The binding site on this Flavobacterium DUF3887 domain-containing protein poses a mixed chemical problem. An exposed strand edge offers backbone hydrogen bonds, the neighbouring helices present greasy side chains, and lysines and arginines lie around them. A binder has to cover the nonpolar surface while giving the polar groups either partners or access to water.

The target sequence: MKKAFIFMSLWCITTTCFAQNDIHKKATDSFILHYNNNDFEMIYNSFSTTMQKSRPKNYFFSLFNKVKKEHGKLMFLEQTDYQENSQMKSRGQYYGHFETGKLQIKITANAKGEIIGLYILKDKIVL

The starting design, a 63-residue minibinder: VSNSVYFVFMEYEGKVLVLEFVGGKLVINEDFAEALEDEDLSEEDREEFREIYEEALELLEEQ

Predicted complex (target, then binder):
């Protein structure tokens, strides 16, 4: 009886991790859609309140416009890593395949699906 | 000649760690600099923040 209870408990834990993965995917899909449609206000609105307070809204608009001008549309994300923590935060690392080039992208989302981390850098040269 | 876009915005403990490219220079905000030196951070978190900073410096030097 105790051994069966332990197995059922482990199974329930793995099921809860599955839910955050769906939330993260919705956040990343929404980012791609709004970036490609130049709907940068919707990206800003997807930030946590803490992230929104870091810079004025127009700062982020200029930032996304610069990325768009230099690299074009984001065609797809190639996931290279994905992690969840005990606080139901999820971090995805990607190669972002743009019309003109490939950039490293990291997107972190909380349990509500708000973006709490955004990282866009030039792709590394791998020798 | 390619103009790379460089930025990192990360919420951590109610703060936002910022790394950005301003006027041809890589700049970190005070919260990022404090996080790199914070002895109370886990070794995993400190290493991650340091890797991000070092990776950005490396990419800047390759321009």
């Amino acid at each position: 009886m105790k051994k069966a209870f332990i197995f059922m408990s482990l199974w329930c834990i793995t099921t809860t991790c599955f839910a955050q993965n769906d939330i993260h995917k919705k956040a990343t899909d929404s980012f791609i859609l709004h970036y490609n449609n130049n709907d940068f206000e919707m990206i800003y609105n997807s930030f946590s309140t803490t992230m929104q307070k870091s810079r004025p809204k127009n700062y982020f608009f200029s930032l996304f416009n610069k990325v768009k001008k230099e690299h074009g549309k984001l065609m797809f994300l190639e996931q290279t890593d994905y992690q969840e923590n005990s606080q139901m935060k999820s971090r995805g690392q990607y190669y972002g395949h743009f019309e003109t080039g490939k950039l490293q992208i990291k997107i972190t989302a909380n349990a509500k699906g708000e973006i709490i981390g955004l990282y866009i850098l030039k792709d590394k040269i791998v020798l | 000649v390619s103009n790379s876009v460089y930025f990192v915005f990360m919420e951590y403990e109610g703060k936002v760690l910022v790394l950005e490219f301003v006027g041809g220079k890589l700049v970190i905000n005070e919260d990022f600099a404090e996080a790199l030196e914070d002895e109370d951070l886990s070794e995993e978190d400190r290493e991650e923040f340091r890797e991000i900073y070092e990776e950005a410096l490396e990419l800047l030097e390759e321009q």

All structures and outcomes here come from a prediction model, so they are plausible estimates and not measurements.

The binder begins with its first strand paired against the target's Ile116–Ile120 stretch, while its second strand and second helix make flanking contacts. Each trial mutates the working design, the best so far, and is compared with it.

## Trial 1: F7H/K15Q

The binder's Phe7, in the first strand, packs against the target's Leu63, Leu118 and Ile120, and its backbone hydrogen-bonds to Ile120. Lys15, in its second strand, only grazes the target's Thr50.

Predicted affinity falls sharply, and the pair is dropped. The model cannot place the binder with confidence, leaving no new contacts to read. A polar imidazole may sit poorly among aliphatic side chains, but the loss of Lys15 could also matter.

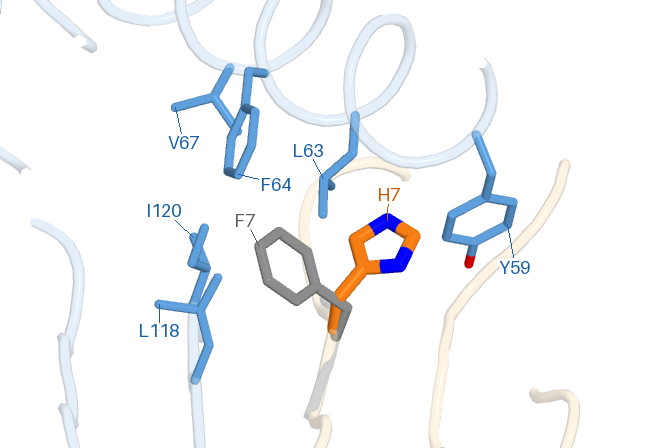
F7H, with the old side chain in gray, the new one in orange and target residues, including Leu63, Leu118 and Ile120, in blue. Only one of the repeated predictions is pictured each time, with dashes for its possible hydrogen bonds; the discussion ignores those that don't recur across predictions.

## Trial 2: V5A/E20D

Val5, in the binder's opening loop, rests on the target's Lys66 and Val67. Glu20, in its second strand, forms a salt bridge with target Arg55 and a hydrogen bond with Tyr59.

Predicted affinity is about unchanged, so the working design stays. Ala5 makes only glancing contacts, and the shorter Asp20 keeps Tyr59 but loses the bridge. New packing elsewhere, including binder Val18 on Arg55, may compensate.

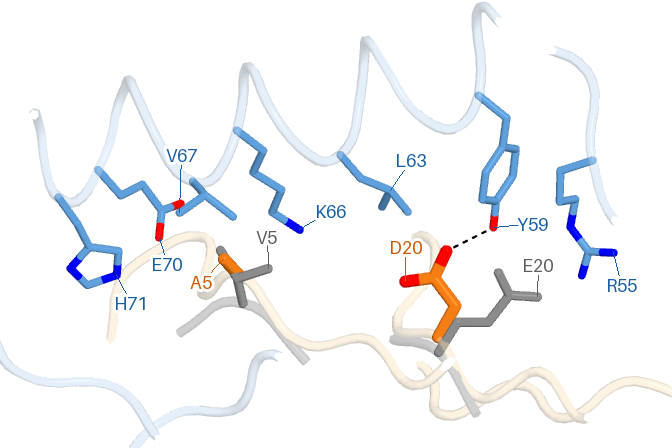
V5A/E20D, shown with target Arg55, Tyr59, Lys66 and Val67.

## Trial 3: S4H/E62K

The binder's loop residue Ser4 lies against target Lys122, while Glu62, in its second helix, brushes Ile125.

The variant comes out level in the prediction and is not kept. His4 makes a backbone hydrogen bond with Lys122, Lys62 finds no steady partner, and binder Val5 leaves Lys66 and Val67. These small gains and losses may cancel.

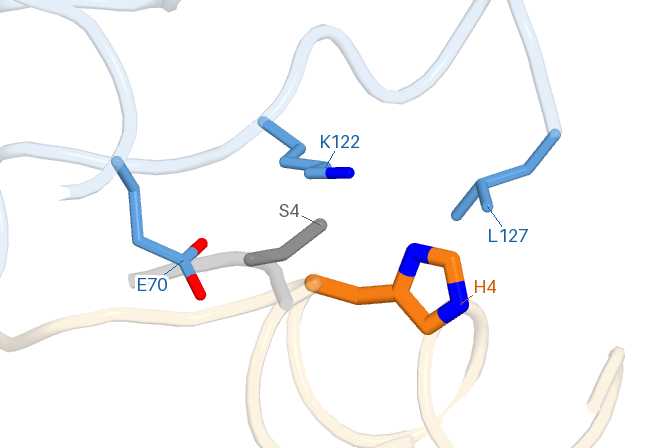
S4H, near target Glu70, Lys122 and Leu127.

## Trial 4: K15I/E62V

Both binder residues are peripheral, with Lys15 just reaching the target's Thr50 and Glu62 its Ile125.

This pair scores far below the working design and yields no reliable pose. Such faint original contacts do not explain the loss. Replacing surface charges with greasy groups may unsettle the binder itself, particularly as valine suits helices poorly.

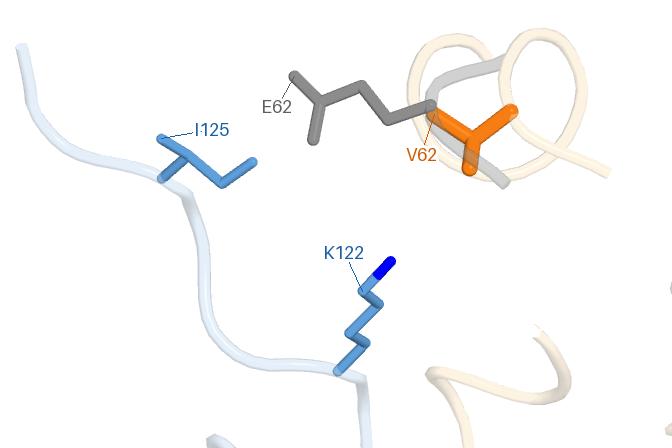
E62V, laid onto the earlier design's pose, with target Lys122 and Ile125.

## Trial 5: F7L/E11F

Binder Phe7 sits against the target's Leu63, Leu118 and Ile120. Further along the same strand, Glu11 hydrogen-bonds to target Ser48, packs on Thr50 and Ile116, and pairs with the Ile116 backbone.

Predicted affinity decreases steeply, and the binder's placement becomes uncertain. Leucine preserves nonpolar character, whereas phenylalanine at position 11 adds bulk and cannot keep the Ser48 bond. That makes E11F a plausible culprit, though it is not tested alone.

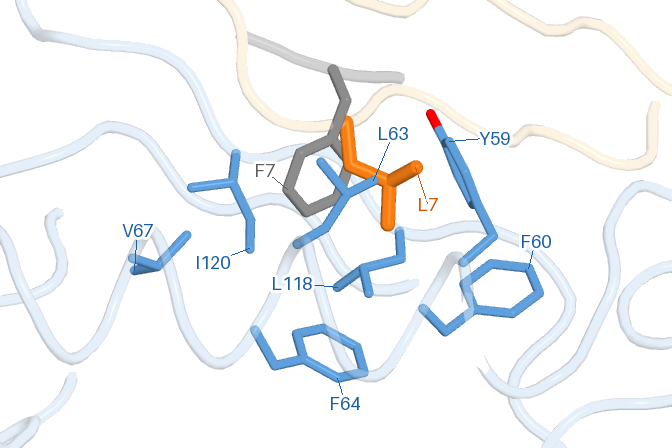
F7L, among target residues including Leu63, Leu118 and Ile120.

## Trial 6: E11M/Q63R

The binder's Glu11 reaches target Ser48 with its carboxylate and lies along Thr50 and Ile116. Its terminal Gln63 is only just in contact with target Lys122.

The variant comes out behind in the prediction and is set aside. Met11 keeps the packing and backbone pairing and adds target Met51, but the Ser48 bond is gone. Arg63 has no stable contact. Extra nonpolar contact and a new bridge from binder Glu58 to Lys124 apparently fail to repay these losses.

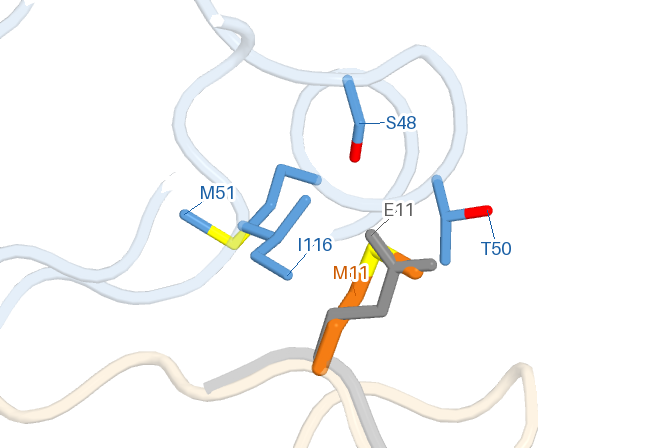
E11M, with target Ser48, Thr50, Met51 and Ile116.

## Trial 7: E39P/I52T

Glu39 occupies a binder loop with no lasting target contact. Ile52, in the second helix, packs against target Tyr119.

Predicted affinity rises, and this becomes the working design. Thr52 still meets Tyr119, and Pro39 stays clear of the target. Elsewhere, binder Val8, Val18 and Glu48 gain packing on Leu121, Arg55 and Arg91, respectively, while Ser4 leaves Lys122. Proline may stiffen the loop, or the smaller threonine may let the helix settle, but their contributions cannot be separated.

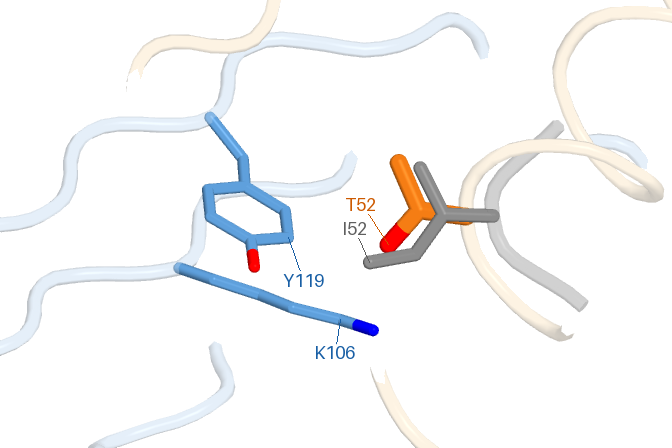
I52T, beside target Lys106 and Tyr119.

## Trial 8: F7T/L59V

The binder's Phe7 still contacts the target's Leu63, Leu118 and Ile120. Leu59, in its second helix, lies on target Leu121 and Lys122.

The pair scores above the working design and is carried forward. Thr7 retains Leu63 and the backbone bond to Ile120, while Val59 retains only Lys122. Binder Tyr6 moves from Leu121 onto Leu63, Lys66 and Val67, taking over the latter two from Val5.

Threonine favors strands, and its small size may make room for the tyrosine, although L59V could share the credit. The phenyl ring is evidently dispensable in this setting, so its loss alone is a doubtful explanation for trials 1 and 5.

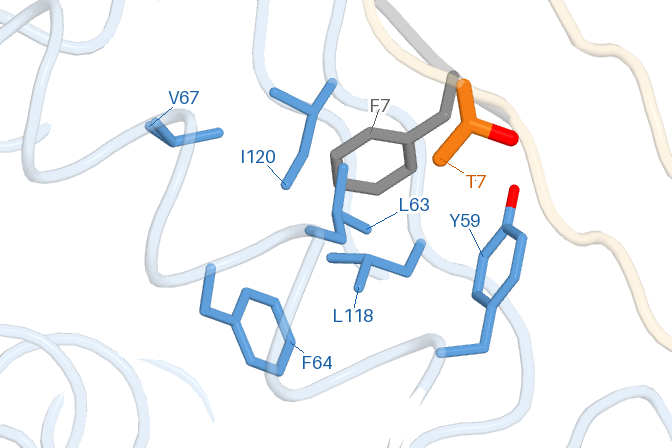
F7T, with target Leu63, Val67, Leu118 and Ile120.

## Trial 9: F9A/E62S

Phe9, in the binder's first strand, nestles among target Met51, Ser54, Arg55, Tyr59 and Phe60, and pairs with the Leu118 backbone. Binder Glu62 now packs on Lys124 and hydrogen-bonds to the Ile125 backbone.

Predicted affinity falls a long way, and neither mutation is kept. Ser62 preserves its position's contacts, but Ala9 holds only Met51 and the backbone bond. Binder Glu20 also loses Tyr59. Emptying the pocket around the ring is the likeliest cost.

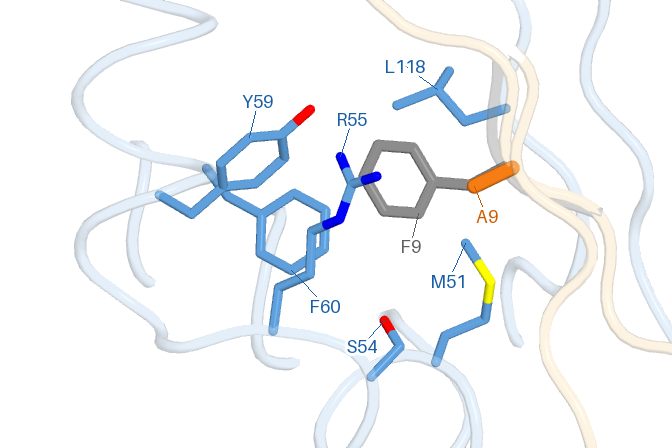
F9A, surrounded by target Met51, Ser54, Arg55, Tyr59 and Phe60.

## Trial 10: F9A/M10F

Binder Phe9 fills the pocket between target Met51 and Phe60, while its neighbour Met10 skims Ile116 and Gly117.

This variant comes out far behind in the prediction. Ala9 keeps just its backbone bond, and Phe10 makes only faint contacts. Adjacent side chains on a strand point to opposite faces, so a ring at position 10 probably cannot replace one at position 9.

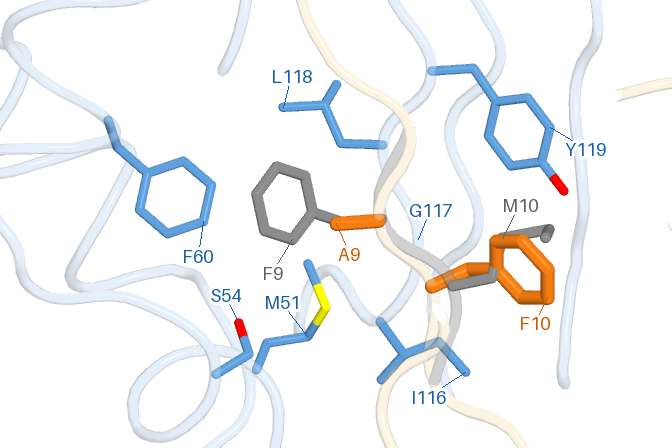
F9A/M10F, with target Met51, Phe60, Ile116 and Gly117.

## Trial 11: M10F/E62S

The binder's Met10 lightly touches target Ile116 and Gly117, and its Glu62 engages Lys124 and Ile125.

Predicted affinity decreases greatly, so the working design stands. Phe10 gains packing on target Thr108 and Tyr119, but Ser62 only packs on Ile125, and binder Tyr6 loses Leu63, Lys66 and Leu103. The bulky ring may shift the strand. Because this pair suffers with Phe9 intact, the previous two losses cannot be pinned wholly on F9A.

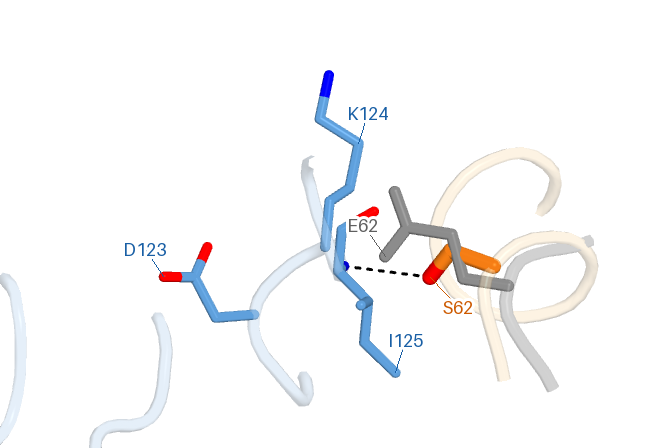
E62S, next to target Asp123, Lys124 and Ile125.

## Trial 12: V5I/E51D

Binder Val5 now only brushes the target's Ile120, Leu121 and Lys122. Glu51, in its second helix, is at the edge of contact with Arg91 and Lys106.

The variant scores well below the working design and is discarded. Ile5 remains marginal, Asp51 loses touch, and the binder's Glu20 and Phe21 stop packing on Tyr59 and Leu121. These changes hardly explain so large a drop, though aspartate may weaken the helix and reach less far toward the positive charges.

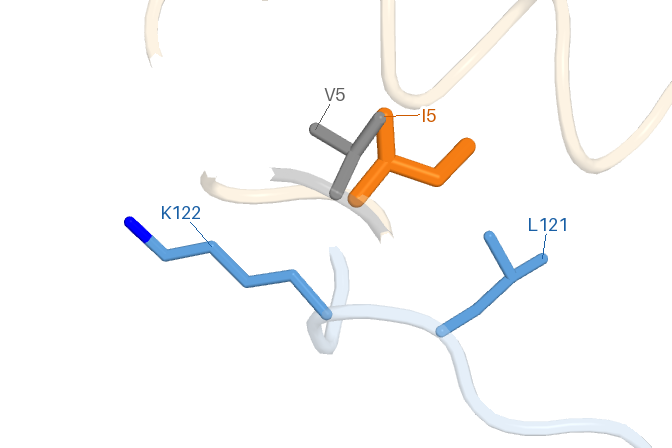
V5I, near target Leu121 and Lys122.

## Trial 13: S2G/M10N

Ser2, near the binder's N-terminus, grazes target Glu70, as Met10 does Ile116 and Gly117.

Predicted affinity falls markedly, and the pair is left behind. Gly2 has no steady contact, and Asn10 touches as lightly as methionine did. Binder Tyr6, however, retreats from Leu63, Lys66 and Val67 to Leu121. A looser terminus or a poorer strand former could undo its placement.

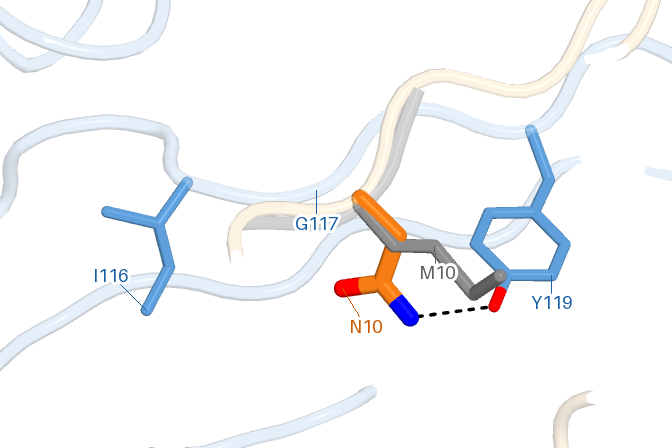
M10N, with target Ile116, Gly117 and Tyr119.

## Trial 14: F9V/E48S

The binder's Phe9 occupies its pocket, and Glu48, in its second helix, both packs on target Arg91 and forms a salt bridge with it.

The pair comes out a long way behind in the prediction and is dropped. Val9 reaches Met51 and Phe60 but not Ser54, Arg55 or Tyr59. Ser48 of the binder offers Arg91 only a hydrogen bond. An underfilled pocket and a lost charge pair probably both contribute.

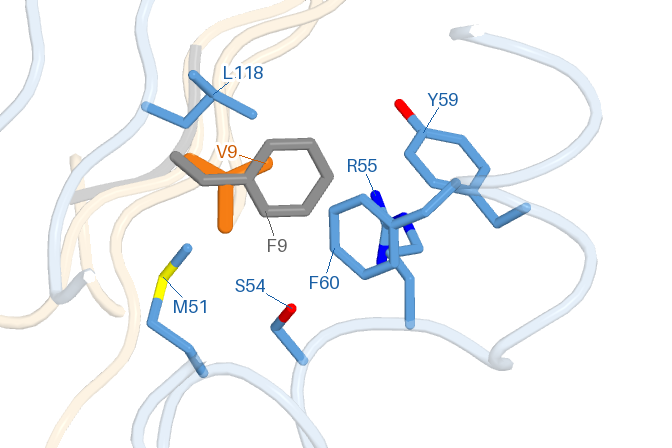
F9V, among target Met51, Ser54, Arg55, Tyr59 and Phe60.

## Trial 15: V16F/V18I

Both valines belong to the binder's second strand. Val16 sits on target Thr50, Met51 and Ser54, and Val18 on Arg55.

Predicted affinity decreases substantially, and the valines stay. Phe16 trades Met51 for Lys53, while Ile18 keeps Arg55. Binder Phe9 loses Ser54 and Arg55, suggesting that the added bulk props the sheet away from the target.

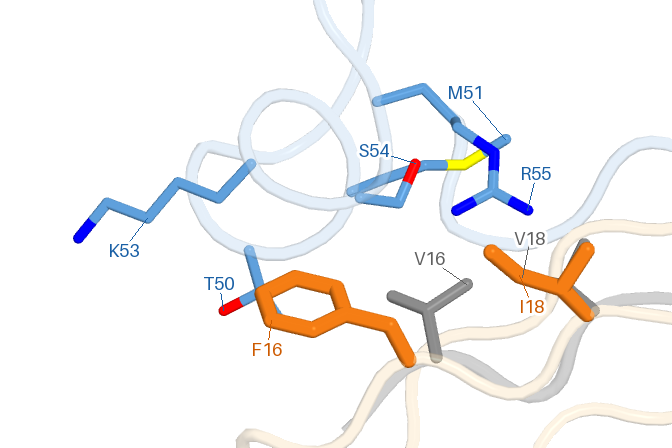
V16F/V18I, with target Thr50, Met51, Lys53, Ser54 and Arg55.

## Trial 16: F9W/V16H

Binder Phe9 and Val16 share the target's Met51 and Ser54, with the ring extending to Arg55, Tyr59 and Phe60.

The variant scores far below the working design, and no dependable pose emerges. Enlarging both residues may overcrowd this patch, and histidine brings polarity close to Met51. Whether tryptophan alone would fit remains open.

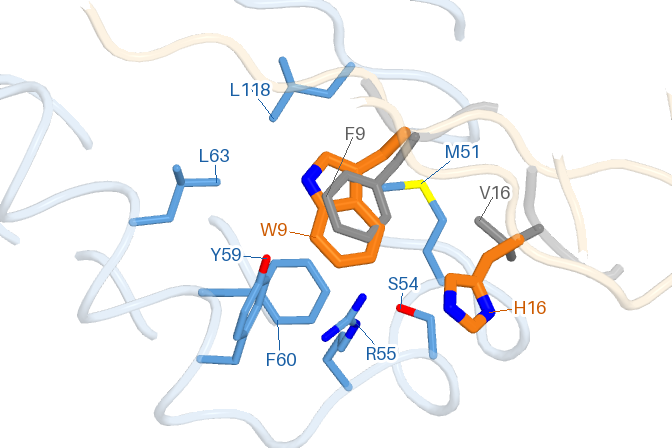
F9W/V16H, shown with target Met51, Ser54, Arg55, Tyr59 and Phe60.

## Trial 17: S4T/F21Y

The binder's Ser4 now packs on and hydrogen-bonds to target Lys66. Phe21, in its second strand, rests on Leu121.

Predicted affinity falls heavily, and the pair is not adopted. Thr4 merely brushes Lys122, Tyr21 has no steady contact, and binder Tyr6 loses its Glu70 hydrogen bond and its packing on His71. The added methyl may disturb the loop, while the added hydroxyl may be unwelcome beside a leucine.

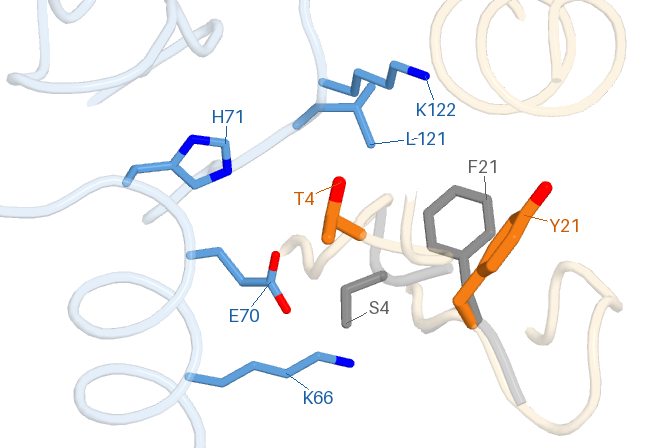
S4T/F21Y, with target Lys66, Glu70, His71, Leu121 and Lys122.

## The final design

The best design is the one from trial 8, carrying F7T/E39P/I52T/L59V. Its predicted affinity is far above that of the starting design, and its interface is modelled with confidence.

Its sequence: VSNSVYTVFMEYEGKVLVLEFVGGKLVINEDFAEALEDPDLSEEDREEFRETYEEALEVLEEQ

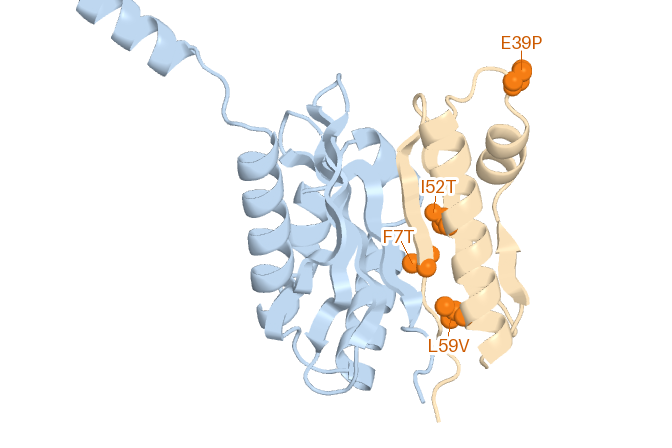
The whole final complex, with the target in pale blue, the binder in pale orange and the side chains that differ from the start as orange spheres.

## What this target wants

The predictions favor a strand whose positions 7, 9 and 11 pair with the backbone of target Ile120, Leu118 and Ile116. Phenylalanine suits position 9, filling the pocket from Met51 to Phe60, with compact valines alongside at 16 and 18. A small threonine at 7 accompanies a well-seated Tyr6, which packs on target Leu63, Lys66 and Val67 and hydrogen-bonds to Glu70 and His71. Binder Val8 and Phe21 cover Leu121, and modest side chains at 52 and 59 suffice against Tyr119 and Lys122.

Around this core, the predictions favor acidic binder residues. Glu11 hydrogen-bonds to target Ser48, while Glu20, Glu48, Glu55 and Glu58 pair with Arg55, Arg91, Lys106 and Lys124, respectively, although the Arg55 bridge appears negotiable.

They disfavor resizing Phe9, enlarging Val16, making position 11 nonpolar or dislodging Tyr6. Even the lightly touching Met10 and Lys15 are safest left alone, since every variant that changes them loses much predicted affinity. All mutations were tried in pairs, so these preferences for individual residues remain inferences.